User: The target is a DUF86 domain-containing protein from a Bacillota bacterium: MTPEEYTQTVKTFNEYLDRMNTAVEHICEDLQESDYQELNMTMPAVVEGLAWIYEAATEFVRLGKIEAGEFHSFEGLVGNLGEAMENHDYLLLHDLMEFELIPLLKRFKIVDDQIN

The starting nanobody, numbered sequentially, is: QVQLVETGGGLVQTGGSLRLSCKASGRSISIYDMGWFRQAPGKERDFVAKISYNGRSTTYADSVKGRFTISRDNASNMVYLLMNNLKPEDTAVYYCAATLAVGPPGRRGLSPDYWGQGTQVTVSS

A model of the two together, with the target as the first chain:
């Protein structure tokens, strides 16, 4: 991987984390207002996006840019989100998203002084 | 569901200006990338401009770069297209479009999720 390919990959990853957090914040508002129709229209894209983040984060763990403990926390959280959705536990889903997922995705951002 | 309604089209002379507005309803546009497209008679729908969900990134078709400006106001659920120095070639039906911003890289922008009804812009000589 060339320095330019790495820089572009980091920019793509960080920008996508921001997109995901914006969507998750919106879902938290939907959950607080019991707007499950809007939730159901957005969640398939969120699930697909979390899978993309998982795959990309695996690479950054291999490169030493994401701590393995943070990645394992993400894996566990995605599992808990899946169970909450399966059980229709919307209060738990909201709490997992607002208090665990959003902060974790902010910590996932790759900070590198060489990247604009 | 998001509904998009364009206004501000009309007849204008070459060299003139118009501002198109797109009012979104049903959902906040803060989770959508927003864009403008246009379709001239007998032609396919062409990309004009897009602006990211947070407003930080804009992209323009080469034919309008420097003349058109896309902007958004998430608080009022509005998207705008300021069109300056209009030419007869800009004559088209202009469409507002929305794409869910959370789509993974490589999947976003394949096709907008929502389209407006369009507004006619006619630029006379």

Reply: All structures and binding effects described here are predicted, not measured.

User: The first round changes nanobody serine 30 to aspartate and proline 104 to valine. Is this predicted to be the better binder?

Reply: Yes, predicted better. In CDR1, Ser30 only grazes target Thr22, whereas Asp30 rests against target His26 and hydrogen-bonds to it. In CDR3, Val104 keeps proline's contacts with target Glu48 and Trp52. The new hydrogen bond may explain the gain, though neither change is tested alone. Both carry forward.

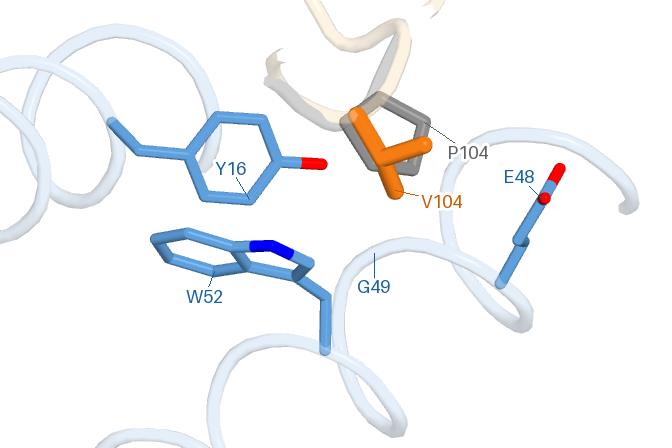
Proline 104 to valine near target Tyr16, Glu48 and Trp52, with the old side chain gray, the new orange and target residues blue. These views use one predicted model apiece and draw its polar contacts as dashes; the description keeps to bonds found in a majority of the models.

User: After arginine 27 to glutamine and alanine 101 to aspartate, does it bind more or less avidly?

Reply: Far less avidly, the prediction suggests, with no reliable pose. Glutamine cannot replace binder Arg27's salt bridges to target Asp30 and Glu38. Aspartate also adds charge where binder Ala101's backbone bonds to target Arg19. Either could hurt.

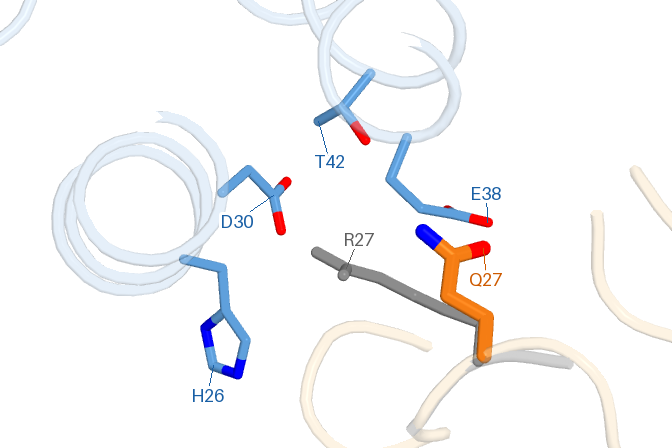
Arginine 27 to glutamine, overlaid on the earlier pose near target Asp30 and Glu38.

User: What follows from leucine 100 to valine with proline 105 to aspartate?

Reply: Decline, predicted to be steep, with no dependable placement. Binder Leu100 has little contact to lose, but Pro105 lies against target Thr12, Tyr16 and Trp52. That largely aromatic patch probably suits a nonpolar ring better than a carboxylate.

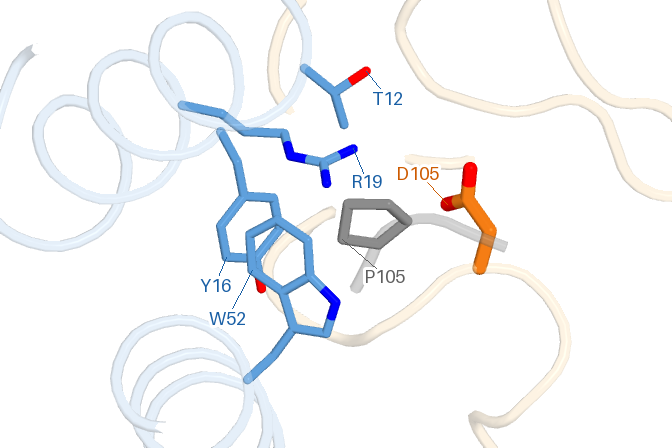
Proline 105 to aspartate, with target Thr12, Tyr16 and Trp52.

User: Would leucine 100 to valine with arginine 108 to lysine be a step backward?

Reply: Yes, predicted binding worsens greatly. Binder Val100 stays peripheral. Binder Arg108 leans on target Arg19 despite their like charges, while Lys108 finds no lasting partner, perhaps because it lacks arginine's flat, stackable end. Binder Tyr53 and Val102 also lose packing, although CDR1 gains contacts.

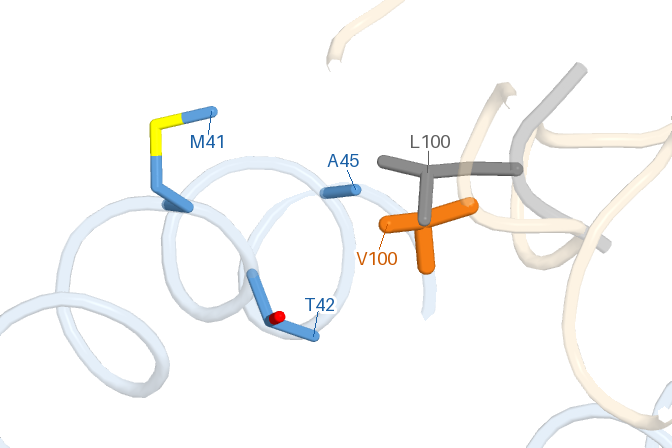
Leucine 100 to valine, with target Met41, Thr42 and Ala45.

User: Is alanine 101 to glutamine with valine 102 to isoleucine predicted to bind better?

Reply: No, predicted far worse. Both keep their backbone hydrogen bonds, but Ile102 loses valine's contact with target Met20, and binder Asp33 loses its salt bridge to target Arg19. Despite new CDR1 packing, the extra bulk seems to unsettle a close fit.

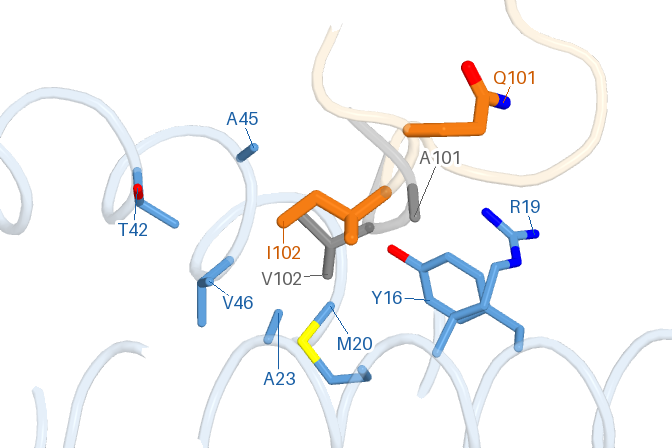
Alanine 101 to glutamine and valine 102 to isoleucine, with target Tyr16, Arg19 and Met20.

User: After tyrosine 53 to phenylalanine and leucine 100 to aspartate, is binding more or less avid?

Reply: Much less avid, as modelled. In CDR2, Phe53 keeps tyrosine's contact with target Arg19 but trades Thr22 for Asp18. Binder Asp100 makes no stable contact, and Arg27 loses its bridge to target Asp30. The missing hydroxyl may matter, as may charge near the target's nonpolar Met41 and Ala45.

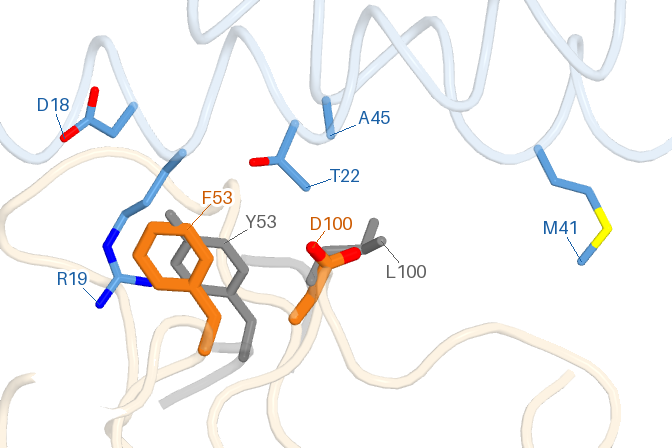
Tyrosine 53 to phenylalanine and leucine 100 to aspartate, with target Asp18, Arg19 and Met41.

User: Sum up alanine 101 to glycine with proline 105 to leucine.

Reply: A large predicted decline. The nanobody sits differently: Gly101 loses the backbone bond to target Arg19, and Leu105 leaves the aromatic patch, merely brushing target Met41. Both changes allow more backbone freedom, which may cost CDR3 its shape.

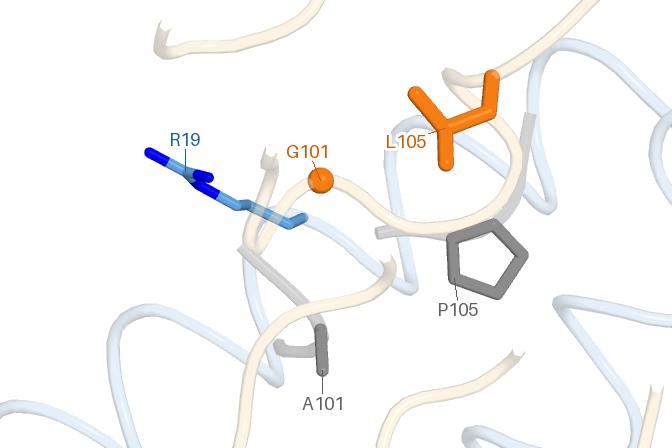
Alanine 101 to glycine and proline 105 to leucine, with target Arg19 and the old binder overlaid on the new pose.

User: Would aspartate 30 to tyrosine with tyrosine 53 to asparagine set the binder back?

Reply: Yes, predicted binding falls sharply, and no convincing pose emerges. The changes remove the carboxylate that bonds to target His26 and the ring covering target Arg19 and Thr22, both plausible losses.

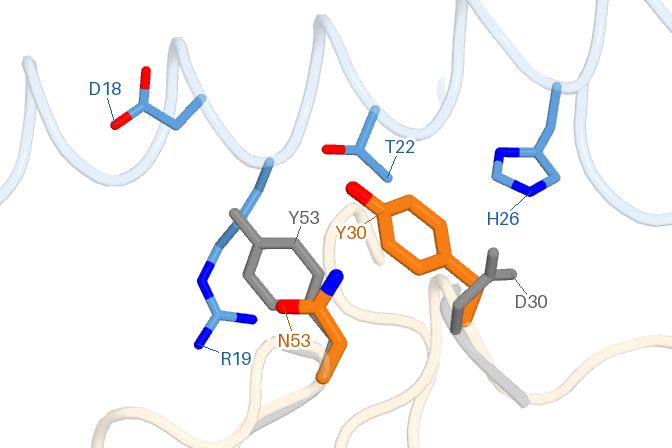
Aspartate 30 to tyrosine and tyrosine 53 to asparagine, overlaid on the earlier pose near target Arg19, Thr22 and His26.

User: Does arginine 27 to leucine with aspartate 30 to tyrosine make a better binder?

Reply: No, predicted worse. In an altered pose, binder Leu27 only skims target Glu5 and Gln8, while Tyr30 meets target Thr9, Ala56 and Glu59, bonding to Ala56's backbone. These contacts apparently do not make up for the lost salt bridges and the bond to target His26.

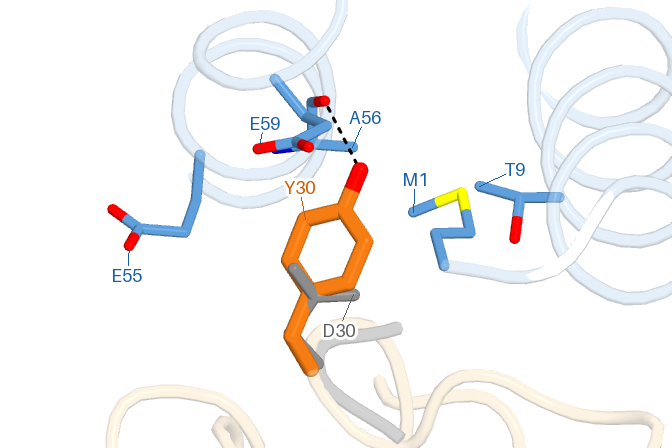
Aspartate 30 to tyrosine near target Thr9, Ala56 and Glu59, with the old binder overlaid on the new pose.

User: After glycine 26 to serine and tyrosine 53 to serine, does it bind more or less avidly?

Reply: Far less avidly, by prediction. Neither serine holds a target contact, and the bridge from binder Asp33 to target Arg19 disappears. Binder Gly26 hardly touches the target anyway, so losing the ring against Arg19 is the likelier cause.

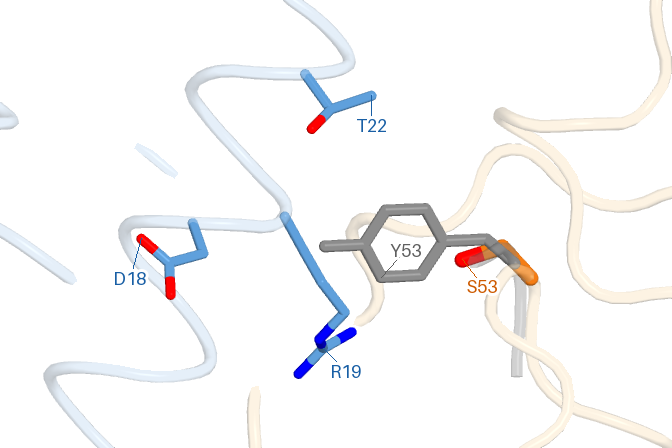
Tyrosine 53 to serine, with target Asp18, Arg19 and Thr22.

User: What verdict describes isoleucine 31 to proline with glycine 103 to tyrosine?

Reply: Decline, predicted to be large. Binder Pro31 keeps contact with target His26 and adds Ala23, while Tyr103 only grazes target Tyr16 and Arg19. However, binder Asp30 loses its hydrogen bond, and Val102 loses target Ala23. Proline's constrained backbone may distort CDR1.

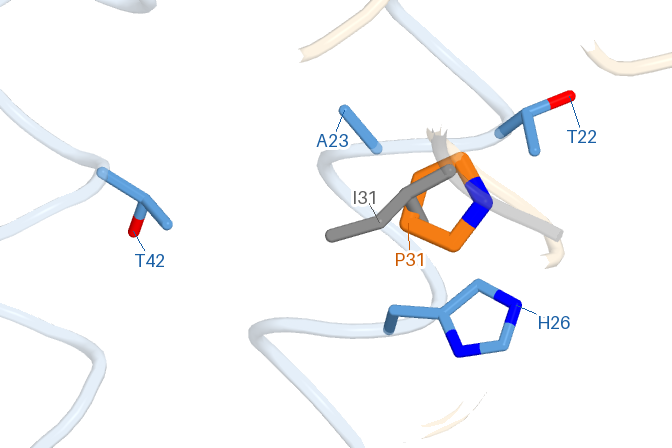
Isoleucine 31 to proline, with target Thr22, Ala23 and His26.

User: Would aspartate 33 to leucine with arginine 108 to lysine be a step backward?

Reply: Yes, expected binding worsens greatly, leaving the pose uncertain. Both original residues engage target Arg19, and leucine cannot form aspartate's salt bridge. The lysine also appears in an earlier losing pair, so the blame may be shared.

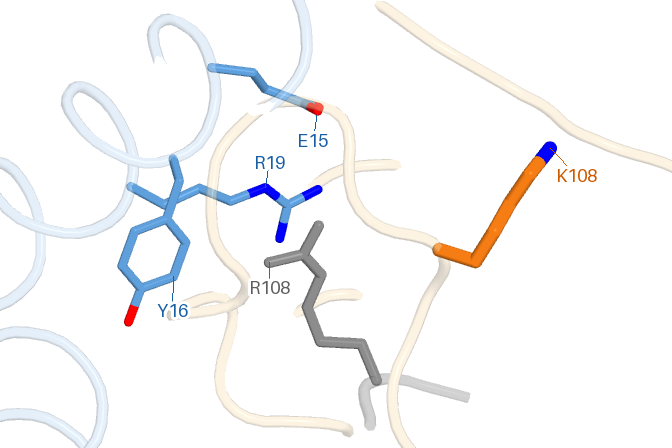
Arginine 108 to lysine, overlaid on the earlier pose near target Glu15, Tyr16 and Arg19.

User: Is aspartate 30 to asparagine with serine 52 to glycine predicted to bind better?

Reply: No, predicted much worse. Binder Asn30 only brushes target Thr22 and His26, without aspartate's hydrogen bond, suggesting that charge matters there. Binder Gly52 loses serine's faint contact with target Arg19 and may loosen CDR2.

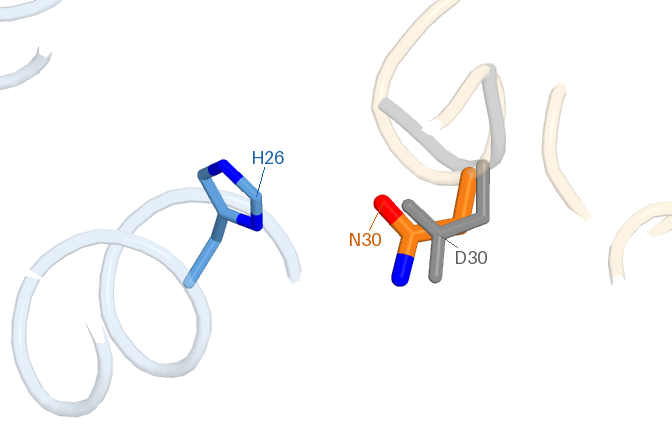
Aspartate 30 to asparagine, with target His26.

User: After glycine 26 to serine and glycine 103 to tyrosine, is binding more or less avid?

Reply: More avid, the prediction suggests, and both changes join the best design so far. Where Gly103 barely reaches target Tyr16, Tyr103 settles against target Ala45, and binder Ile31 gains target Thr22. Binder Ser26 has no persistent contact, so the added packing is a plausible cause. Each change appears earlier in a losing pair, which casts suspicion on their partners in those rounds.

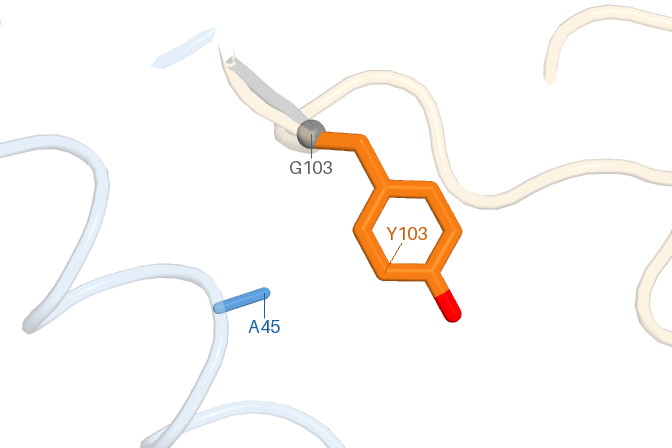
Glycine 103 to tyrosine, with target Ala45.

User: Sum up alanine 101 to tyrosine with proline 105 to lysine.

Reply: A steep predicted decline from the best design so far, with no trustworthy pose. Tyrosine may crowd the backbone bond to target Arg19, while lysine puts a flexible, charged chain where proline meets target Tyr16 and Trp52.

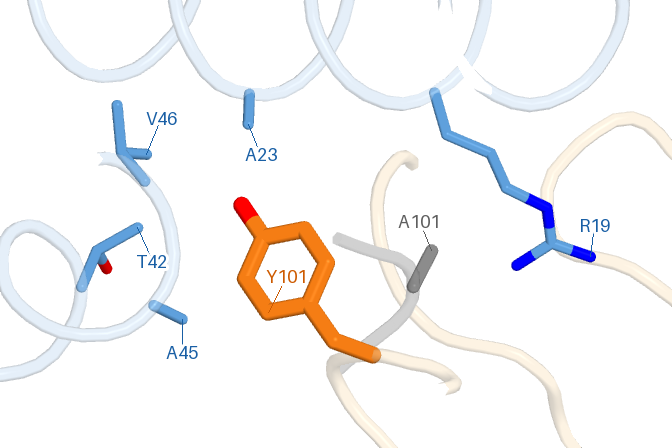
Alanine 101 to tyrosine, overlaid on the earlier pose near target Arg19, Ala23 and Thr42.

User: Would arginine 27 to aspartate with valine 104 to isoleucine be a step backward?

Reply: Yes, modelled binding worsens greatly, and the placement is unresolved. Aspartate probably turns attraction to target Asp30 and Glu38 into repulsion. The effect of isoleucine's extra bulk beside target Glu48 and Trp52 cannot be separated out.

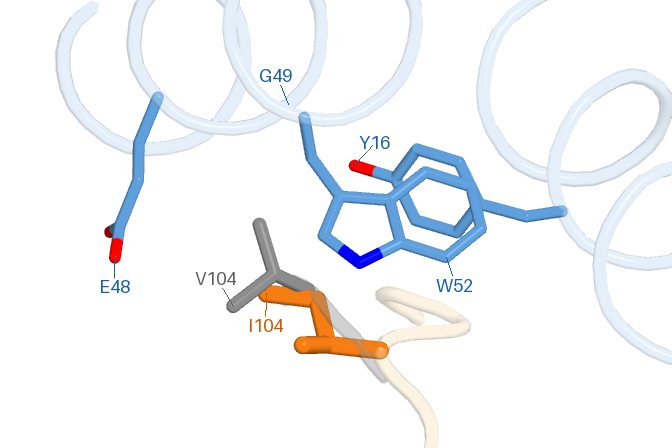
Valine 104 to isoleucine, overlaid on the earlier pose near target Glu48 and Trp52.

User: Which design is best overall?

Reply: The nanobody carrying Ser26, Asp30, Tyr103 and Val104 has a confidently modelled interface and is predicted to bind far better than the start: QVQLVETGGGLVQTGGSLRLSCKASSRSIDIYDMGWFRQAPGKERDFVAKISYNGRSTTYADSVKGRFTISRDNASNMVYLLMNNLKPEDTAVYYCAATLAVYVPGRRGLSPDYWGQGTQVTVSS

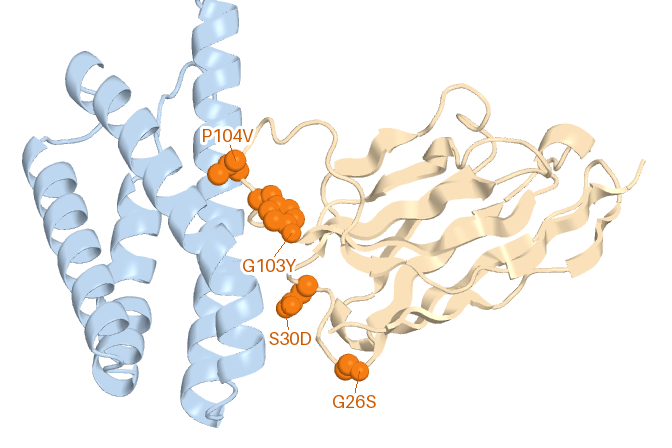
The final complex, with the target pale blue, the binder pale orange and side chains that differ from the start as orange spheres.

User: What does this target want from a binder?

Reply: The predictions favor complementary polar groups in CDR1: Arg27 for target Asp30 and Glu38, binder Asp30 for target His26, and binder Asp33 for target Arg19. Binder Ile31 and Tyr53 add aliphatic and aromatic packing around target Thr22.

In CDR3, they favor a small Ala101 and a compact Val102, whose backbones bond to target Arg19 and Tyr16, with valine nestled among target Met20, Ala23, Ala45 and Val46. Binder Tyr103 covers target Ala45, and nonpolar Val104 and Pro105 meet target Trp52.

Because the changes come in pairs, individual effects remain inferences. Still, the predictions argue against removing the CDR1 charges, enlarging binder positions 101 and 102, or replacing the binder's Tyr53, Leu100, Pro105 or Arg108.